# A minibinder against mimivirus protein L376

The target was the putative DNA-directed RNA polymerase subunit L376 of Acanthamoeba polyphaga mimivirus.

Target sequence: MAQQSLYFQTKLEDKVSLLPSQMVGNMENYLLENLEAKVKDKVTEHGIVLKVNRIIEYDYGIISKNNFSGTAIYRVKYECLICSPVKNLSIICLVENIVKGYIIAKNGPVIVAIPFNNIDSDKFQLTNGNIVYKNNSNNIQKGDYVKVSIINIKTNLNEKKITTIAKLLDMATNDEIKSYDNDQLLIVNGDVDDEQEFI

Starting binder, 70 residues: MSEFEQAARELIEKYGFDPDNFGPFDPDGDVVTQSIFIILKVVNESGNTDKEKIDKFIDELEEIVKKYQQ

Predicted structure:
Amino acid sequence: MAQQSLYFQTKLEDKVSLLPSQMVGNMENYLLENLEAKVKDKVTEHGIVLKVNRIIEYDYGIISKNNFSGTAIYRVKYECLICSPVKNLSIICLVENIVKGYIIAKNGPVIVAIPFNNIDSDKFQLTNGNIVYKNNSNNIQKGDYVKVSIINIKTNLNEKKITTIAKLLDMATNDEIKSYDNDQLLIVNGDVDDEQEFI
Amino acid sequence: MSEFEQAARELIEKYGFDPDNFGPFDPDGDVVTQSIFIILKVVNESGNTDKEKIDKFIDELEEIVKKYQQ
């Protein structure tokens, strides 16, 4: 099924270890703490988990016979907010830097390189080393919001950012900038904004 | 290690970065694509105040790409 948003709520499973001292009382709180230490704000095979909303359920999974500390491994199903770029996804980015031949932009933990030769020539033109929006003849500069299509993605597990290469499609509209701003609130607070559900 | 990877790692070191932080290189991957990810990593680590250093790095990396591009 085609993904339509960079940020979304989902349900994932993972394995979480508890020490014997953590298997009493508020065990679910220890599972949550250990799960967050494992996945939160890190690149995983599913993307970057920004917030673990709650543990849905956990099963007694596998007790390690080779672990003399008595550590038990639990299978945990959890609800989370994830950032997961995919090829051909259109996203809004904030331009952070322009270097020789490249616009460098970002959306939260996603860093985007836009080669000057990878632009929609109907909308943009390269003039004297600058990318110019044809509609108003303005140079693209730091602080501009742009719409891009993701072409390549590189994920290194346990890093904190996902790096991408993209094609420049357009300048962002005011509504798209508002959507970008709402997504940034998700990163800080980890909350899902109900207005984001129009996707 | 490919000849592109060896040359890229030497350039990364020349500019004061640790090539081991640039992740594994794909020995069968497209050198143009790999170079863009390298540039992105350099920009991310250098911040916005090192434009001349970054631009010079890009120039040198693109010469390496030209040499090894098929």

The site lay mostly on target strands. From the binder's second helix, Phe37 rested against target residues 152–154 and 163–165, while Ile36, Ile39, Leu40 and Val43 covered a largely hydrophobic surface including target Val99, Tyr102, Ile104 and Ile111. The third helix met target Val99, Lys100 and Tyr102. All structures and outcomes here were computed, not measured.

## 1. Asn44Asp/Asn48Gly

With Asn44Asp/Asn48Gly introduced, predicted binding improved. On the second helix, Asn44 had hydrogen-bonded to target Lys161; aspartate formed a salt bridge there and also touched target Ile111. In the following loop, Gly48 kept a hydrogen bond to target Asn97, using its backbone. Charge pairing plausibly helped, although neither edit was tested alone. This candidate became the working design.

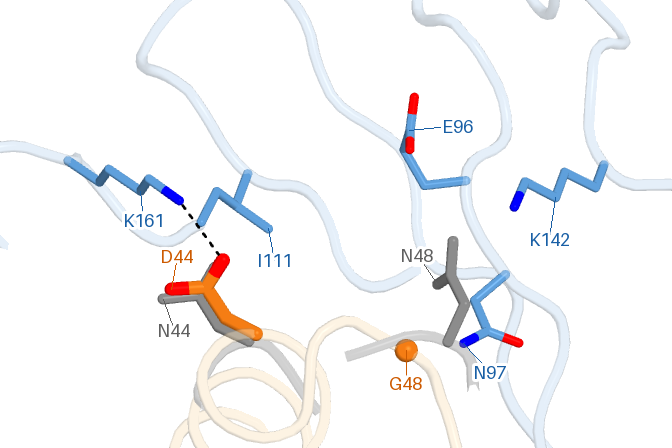
Asn44Asp/Asn48Gly with target Asn97, Ile111 and Lys161, showing old side chains in gray, new ones in orange and target residues in blue. Here and below, any dashes link polar atoms that lie close in one sampled model; the discussion ignores those that don't recur across predictions.

## 2. Thr33Val/Phe37Leu/Ile39Phe

Introducing Thr33Val/Phe37Leu/Ile39Phe lowered predicted binding sharply. Binder Thr33 had touched target Asn152, Phe37 had spanned neighbouring strands, and Ile39 had met target Tyr102. The candidate could not be placed reliably on the target, so its contacts were unknown. Losing the broad ring at 37 was one possible cause. The edits were discarded.

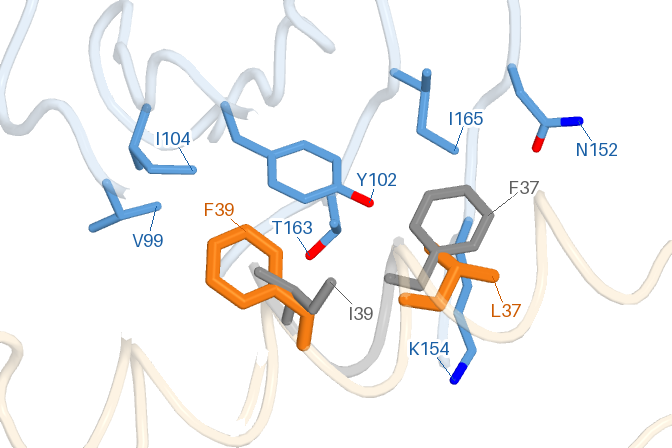
Phe37Leu and Ile39Phe with target Tyr102, Asn152, Lys154 and Ile165.

## 3. Lys41Arg/Val43Ile

Lys41Arg/Val43Ile left computed affinity diminished against the working design. Arg41 made a salt bridge to target Glu159, which lysine had only grazed. Ile43 kept target Val99 and Ile104 but lost Asn97, and binder Leu40 and Asp44 both lost contact with target Ile111. The extra bulk at 43 may have disturbed the seating of the helix. Neither edit was kept.

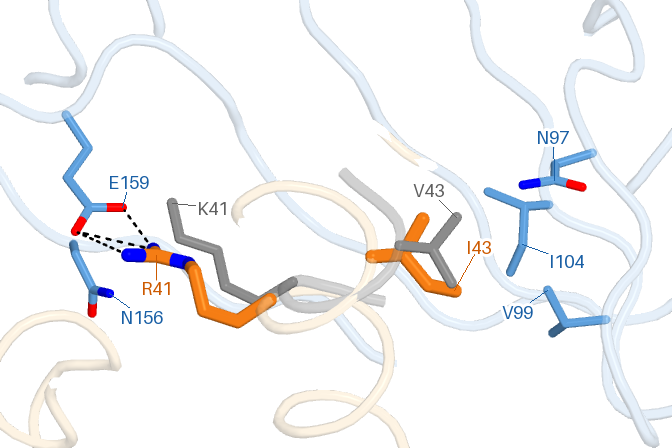
Lys41Arg/Val43Ile with target Asn97, Val99, Ile104 and Glu159.

## 4. Phe37Met/Gly48Gln/Ile54Val

The Phe37Met/Gly48Gln/Ile54Val candidate was predicted to bind far worse. Met37 retained target Lys154, Thr163 and Ile165 but no longer reached Asn152, Ile153 or Thr164. Gln48 gave up the backbone hydrogen bond to target Asn97, while Val54, on the third helix, still met target Val99. A flexible chain seemed a poor substitute for a flat ring, though the other edits may have contributed. The working design stood.

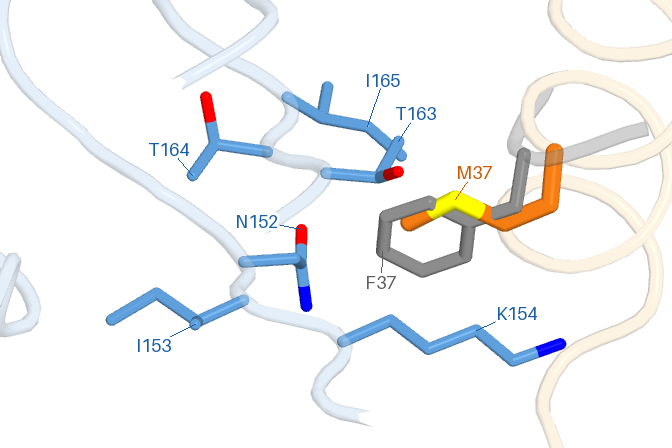
Phe37Met with target residues 152–154 and 163–165.

## 5. Ile36Thr/Leu40Ala

For Ile36Thr/Leu40Ala, the prediction was a slight improvement. Thr36 preserved the contacts with target Tyr102 and Ile165. Ala40 only skimmed target Ile104, Ile111, Ala113 and Thr163, against which leucine had packed, and binder Gly48 lost its bond to target Asn97. These thinner contacts did not explain the gain. Both edits were carried forward.

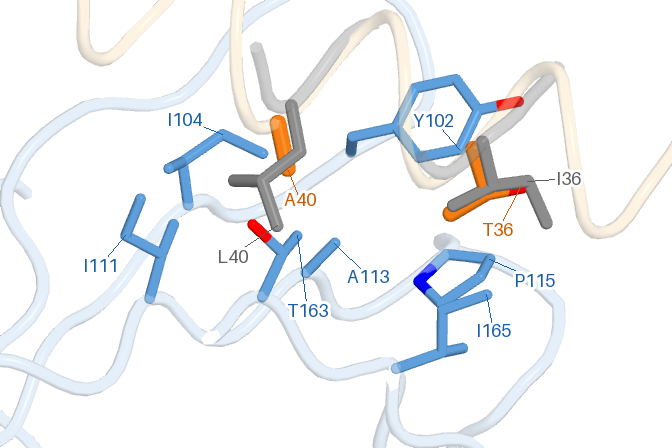
Ile36Thr/Leu40Ala with target Tyr102, Ile104, Ile111, Ala113 and Ile165.

## 6. Phe25Leu/Lys41Arg

Modelled binding, given Phe25Leu/Lys41Arg, stayed level. Either side chain at loop position 25 merely brushed target Lys154. Binder Lys41 by now paired with target Glu159, so arginine reproduced an existing salt bridge. New hydrogen bonds from binder Gly23 to target Glu159 and binder Gln34 to target Lys154 brought no evident benefit. The edits were not adopted.

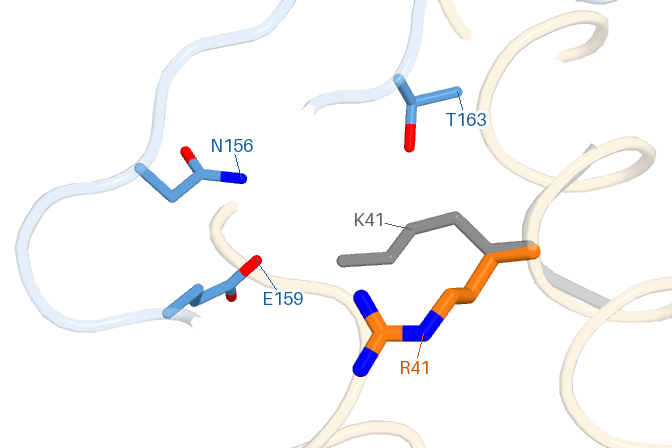
Lys41Arg with target Asn156, Glu159 and Thr163.

## 7. Val42Ile/Glu62Gln

With Val42Ile/Glu62Gln in the binder, predicted binding remained about the same. Neither residue at 42 made lasting contact with the target. On the third helix, Gln62 hydrogen-bonded to target Tyr102, which glutamate had scarcely reached, while binder Pro24 lost its backbone bond to target Lys154. The changes may have offset each other, and the candidate was set aside.

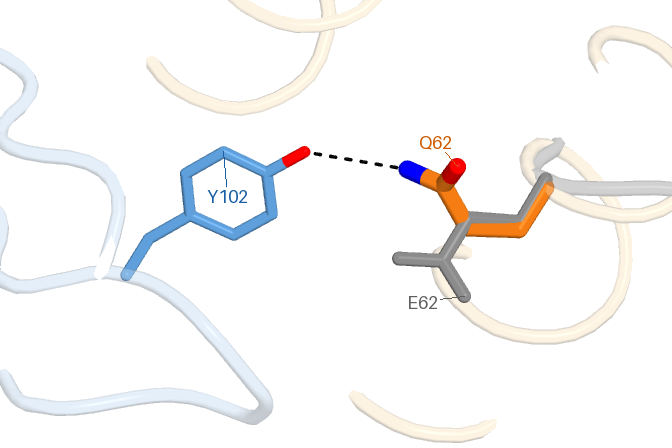
Glu62Gln with target Tyr102.

## 8. Lys41Arg/Glu62Gln

Introducing Lys41Arg/Glu62Gln left computed binding essentially unchanged. Arginine maintained the salt bridge to target Glu159. Gln62 again bonded to target Tyr102, and binder Pro24 again lost its bond to target Lys154. An added hydrogen bond often yields little, because both partners must give up bonds to water. Neither edit was retained.

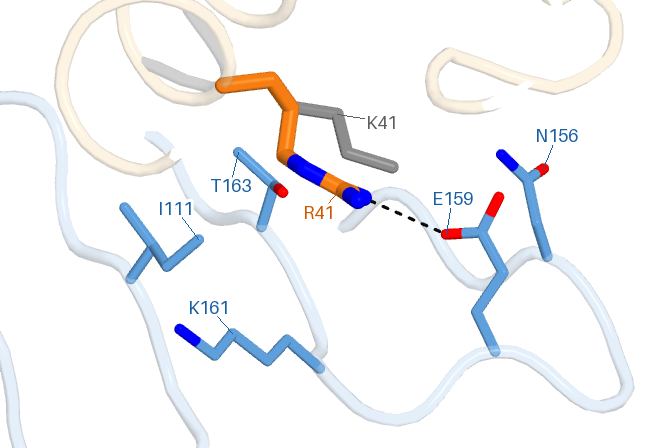
Lys41Arg with target Glu159, Lys161 and Thr163.

## 9. Lys41Arg/Gly47Asp/Lys53Ile

Lys41Arg/Gly47Asp/Lys53Ile roughly retained the working design's predicted affinity. Position 41 still paired with target Glu159. Loop position 47 and third-helix position 53 had no stable target contact before or after, which probably explained their tolerance of altered charge. The working design was unchanged.

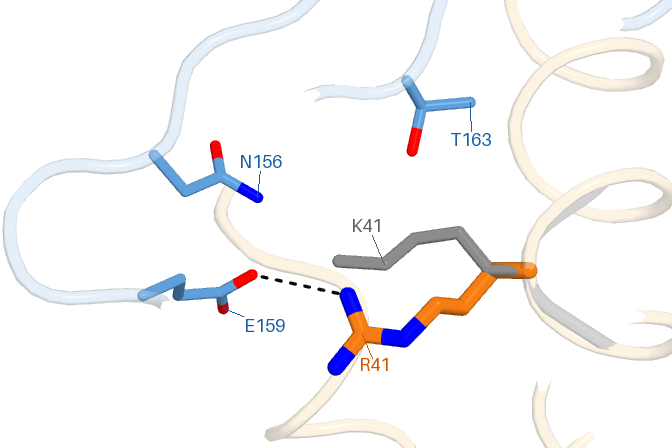
Lys41Arg alongside target Asn156, Glu159 and Thr163.

## 10. Phe22Ile/Phe25Leu/Lys41Arg

The Phe22Ile/Phe25Leu/Lys41Arg candidate was expected to bind slightly better. Ile22 kept the loop's backbone hydrogen bond to target Lys154, and Leu25 remained peripheral. Arg41 held target Glu159 and added packing and a hydrogen bond with target Thr163; binder Pro24 gained packing and a backbone bond with target Asn156.

Only Phe22Ile distinguished this from candidate 6, so it appeared to tip the balance in this background, perhaps by letting the loop settle differently. All three edits entered the working design.

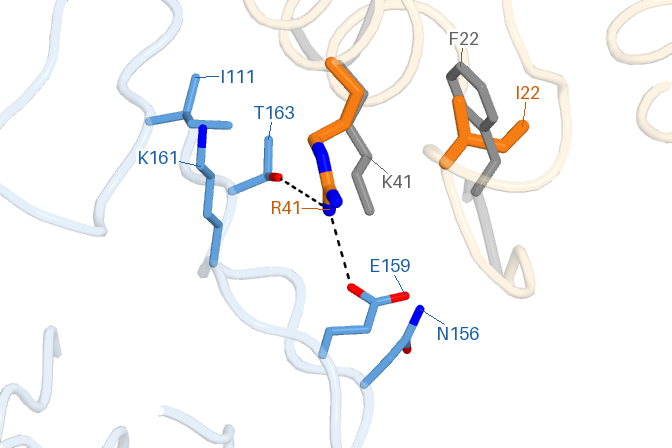
Phe22Ile and Lys41Arg with target Asn156, Glu159 and Thr163.

## 11. Thr33Leu/Ala40Trp/Arg41Tyr

For Thr33Leu/Ala40Trp/Arg41Tyr, the prediction was greatly weakened binding. Leu33 reached target Ile165 as well as Asn152, and Trp40 pressed on target Ile111 and Thr163. Tyr41 lost arginine's contacts, however, and binder Pro24 parted from target Lys154 and Asn156. A bulky indole where alanine had sufficed may have wedged the surfaces apart, but no edit was isolated. The candidate was rejected.

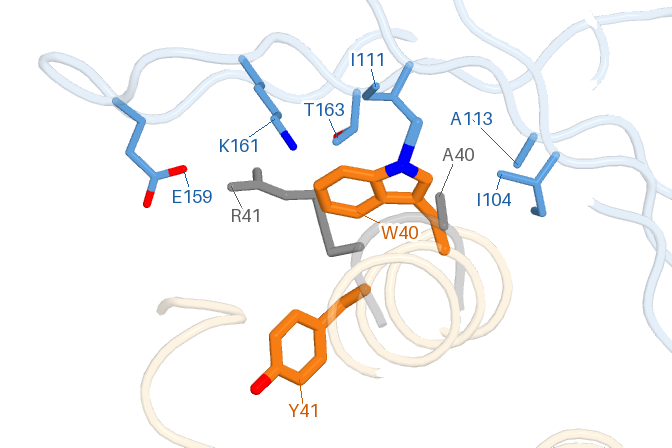
Ala40Trp and Arg41Tyr with target Ile111, Glu159 and Thr163.

## 12. Leu25Phe/Arg41Lys/Asp55Glu

Computed binding, given Leu25Phe/Arg41Lys/Asp55Glu, dropped slightly. Position 25 stayed marginal, and Lys41 kept the salt bridge but lost the hydrogen bond to target Thr163. On the third helix, the longer Glu55 lay against target Val99 and Lys100 without aspartate's bond to the Lys100 backbone. Binder Ile22 and Pro24 also lost backbone bonds. Any of these losses could have mattered, and the edits were dropped.

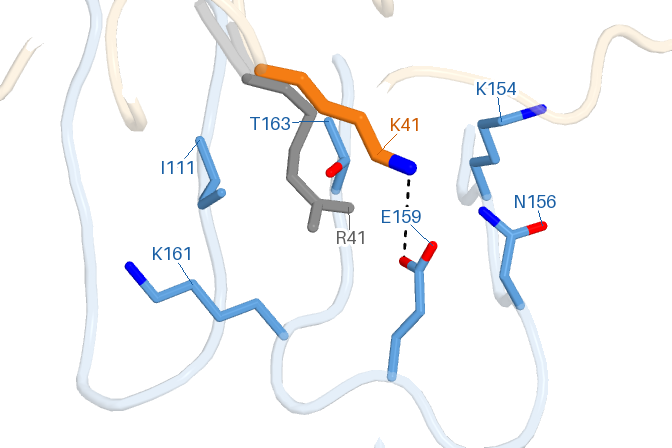
Arg41Lys with target Lys154, Glu159 and Thr163.

## 13. Arg41Tyr/Asp44Glu

When Arg41Tyr/Asp44Glu was introduced, predicted binding stayed about the same. Tyr41 gave up target Glu159 and Thr163, while Glu44 kept target Ile111 and Lys161 and extended a salt bridge to Lys106. That reach may have compensated. The result also suggested that tyrosine alone had not caused the large predicted loss in candidate 11. The working design was kept.

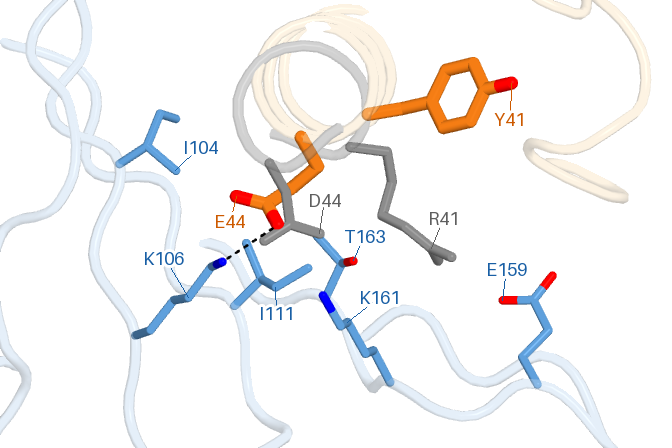
Arg41Tyr/Asp44Glu with target Lys106, Ile111, Glu159 and Lys161.

## 14. Thr33Ser/Arg41Asp

Introducing Thr33Ser/Arg41Asp left modelled binding intact. The smaller Ser33 only grazed target Asn152. Asp41 kept the hydrogen bond to target Thr163 and exchanged Glu159 for salt bridges with target Lys154 and Lys161, while binder Asp44 lost its own bridge to Lys161. The target's mixed charges apparently accommodated the reversal. These edits were not carried forward.

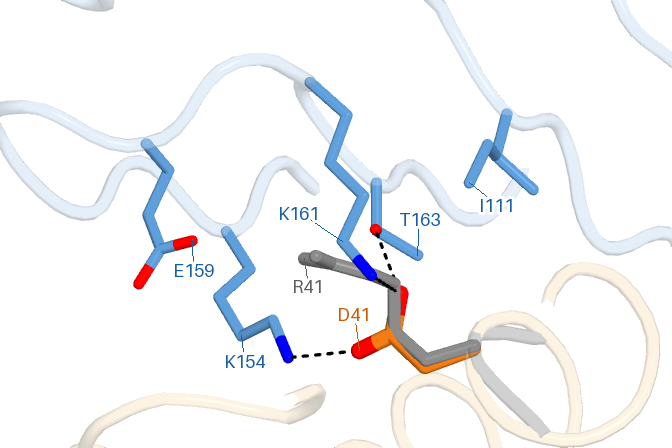
Arg41Asp with target Lys154, Glu159, Lys161 and Thr163.

## The final design and the target's preferences

Candidate 10 was the best overall, with a confidently modelled interface and far better predicted binding than the start. It carried Phe22Ile/Phe25Leu/Ile36Thr/Leu40Ala/Lys41Arg/Asn44Asp/Asn48Gly.

Final sequence: MSEFEQAARELIEKYGFDPDNIGPLDPDGDVVTQSTFIIARVVDESGGTDKEKIDKFIDELEEIVKKYQQ

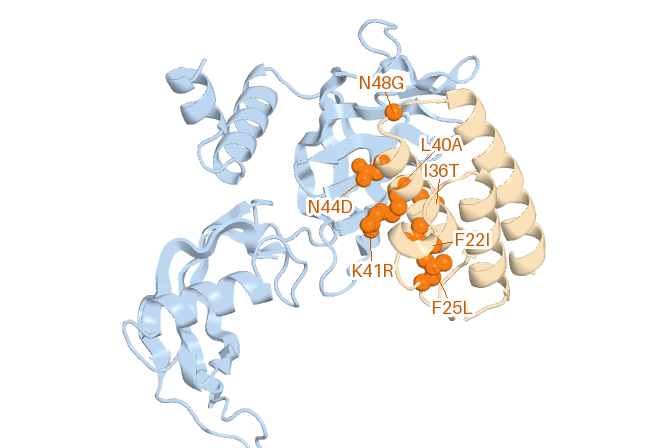
The final complex, with the target in pale blue, the binder in pale orange and side chains differing from the start as orange spheres.

The predictions favored a helix with phenylalanine at 37, spanning the target's strands, and modest side chains nearby: threonine at 36, alanine at 40 and valine at 43. Binder Ile39, Ile54 and Ile58 supplied hydrophobic cover around target Val99 and Tyr102. At the polar margins, the favored arrangement had an acid at 44 facing target Lys161, aspartates at 55 and 59 beside target Lys100, and the backbone of Ile22 and Pro24 bonding along target Lys154 and Asn156. The best design had arginine at 41, though other side chains were tolerated in combination, as were the edits at 42, 47, 53 and 62.

The predictions argued against replacing Phe37, placing tryptophan at 40, enlarging Val43 and, more mildly, lengthening Asp55. Each of those cautions rested on candidates that carried several edits.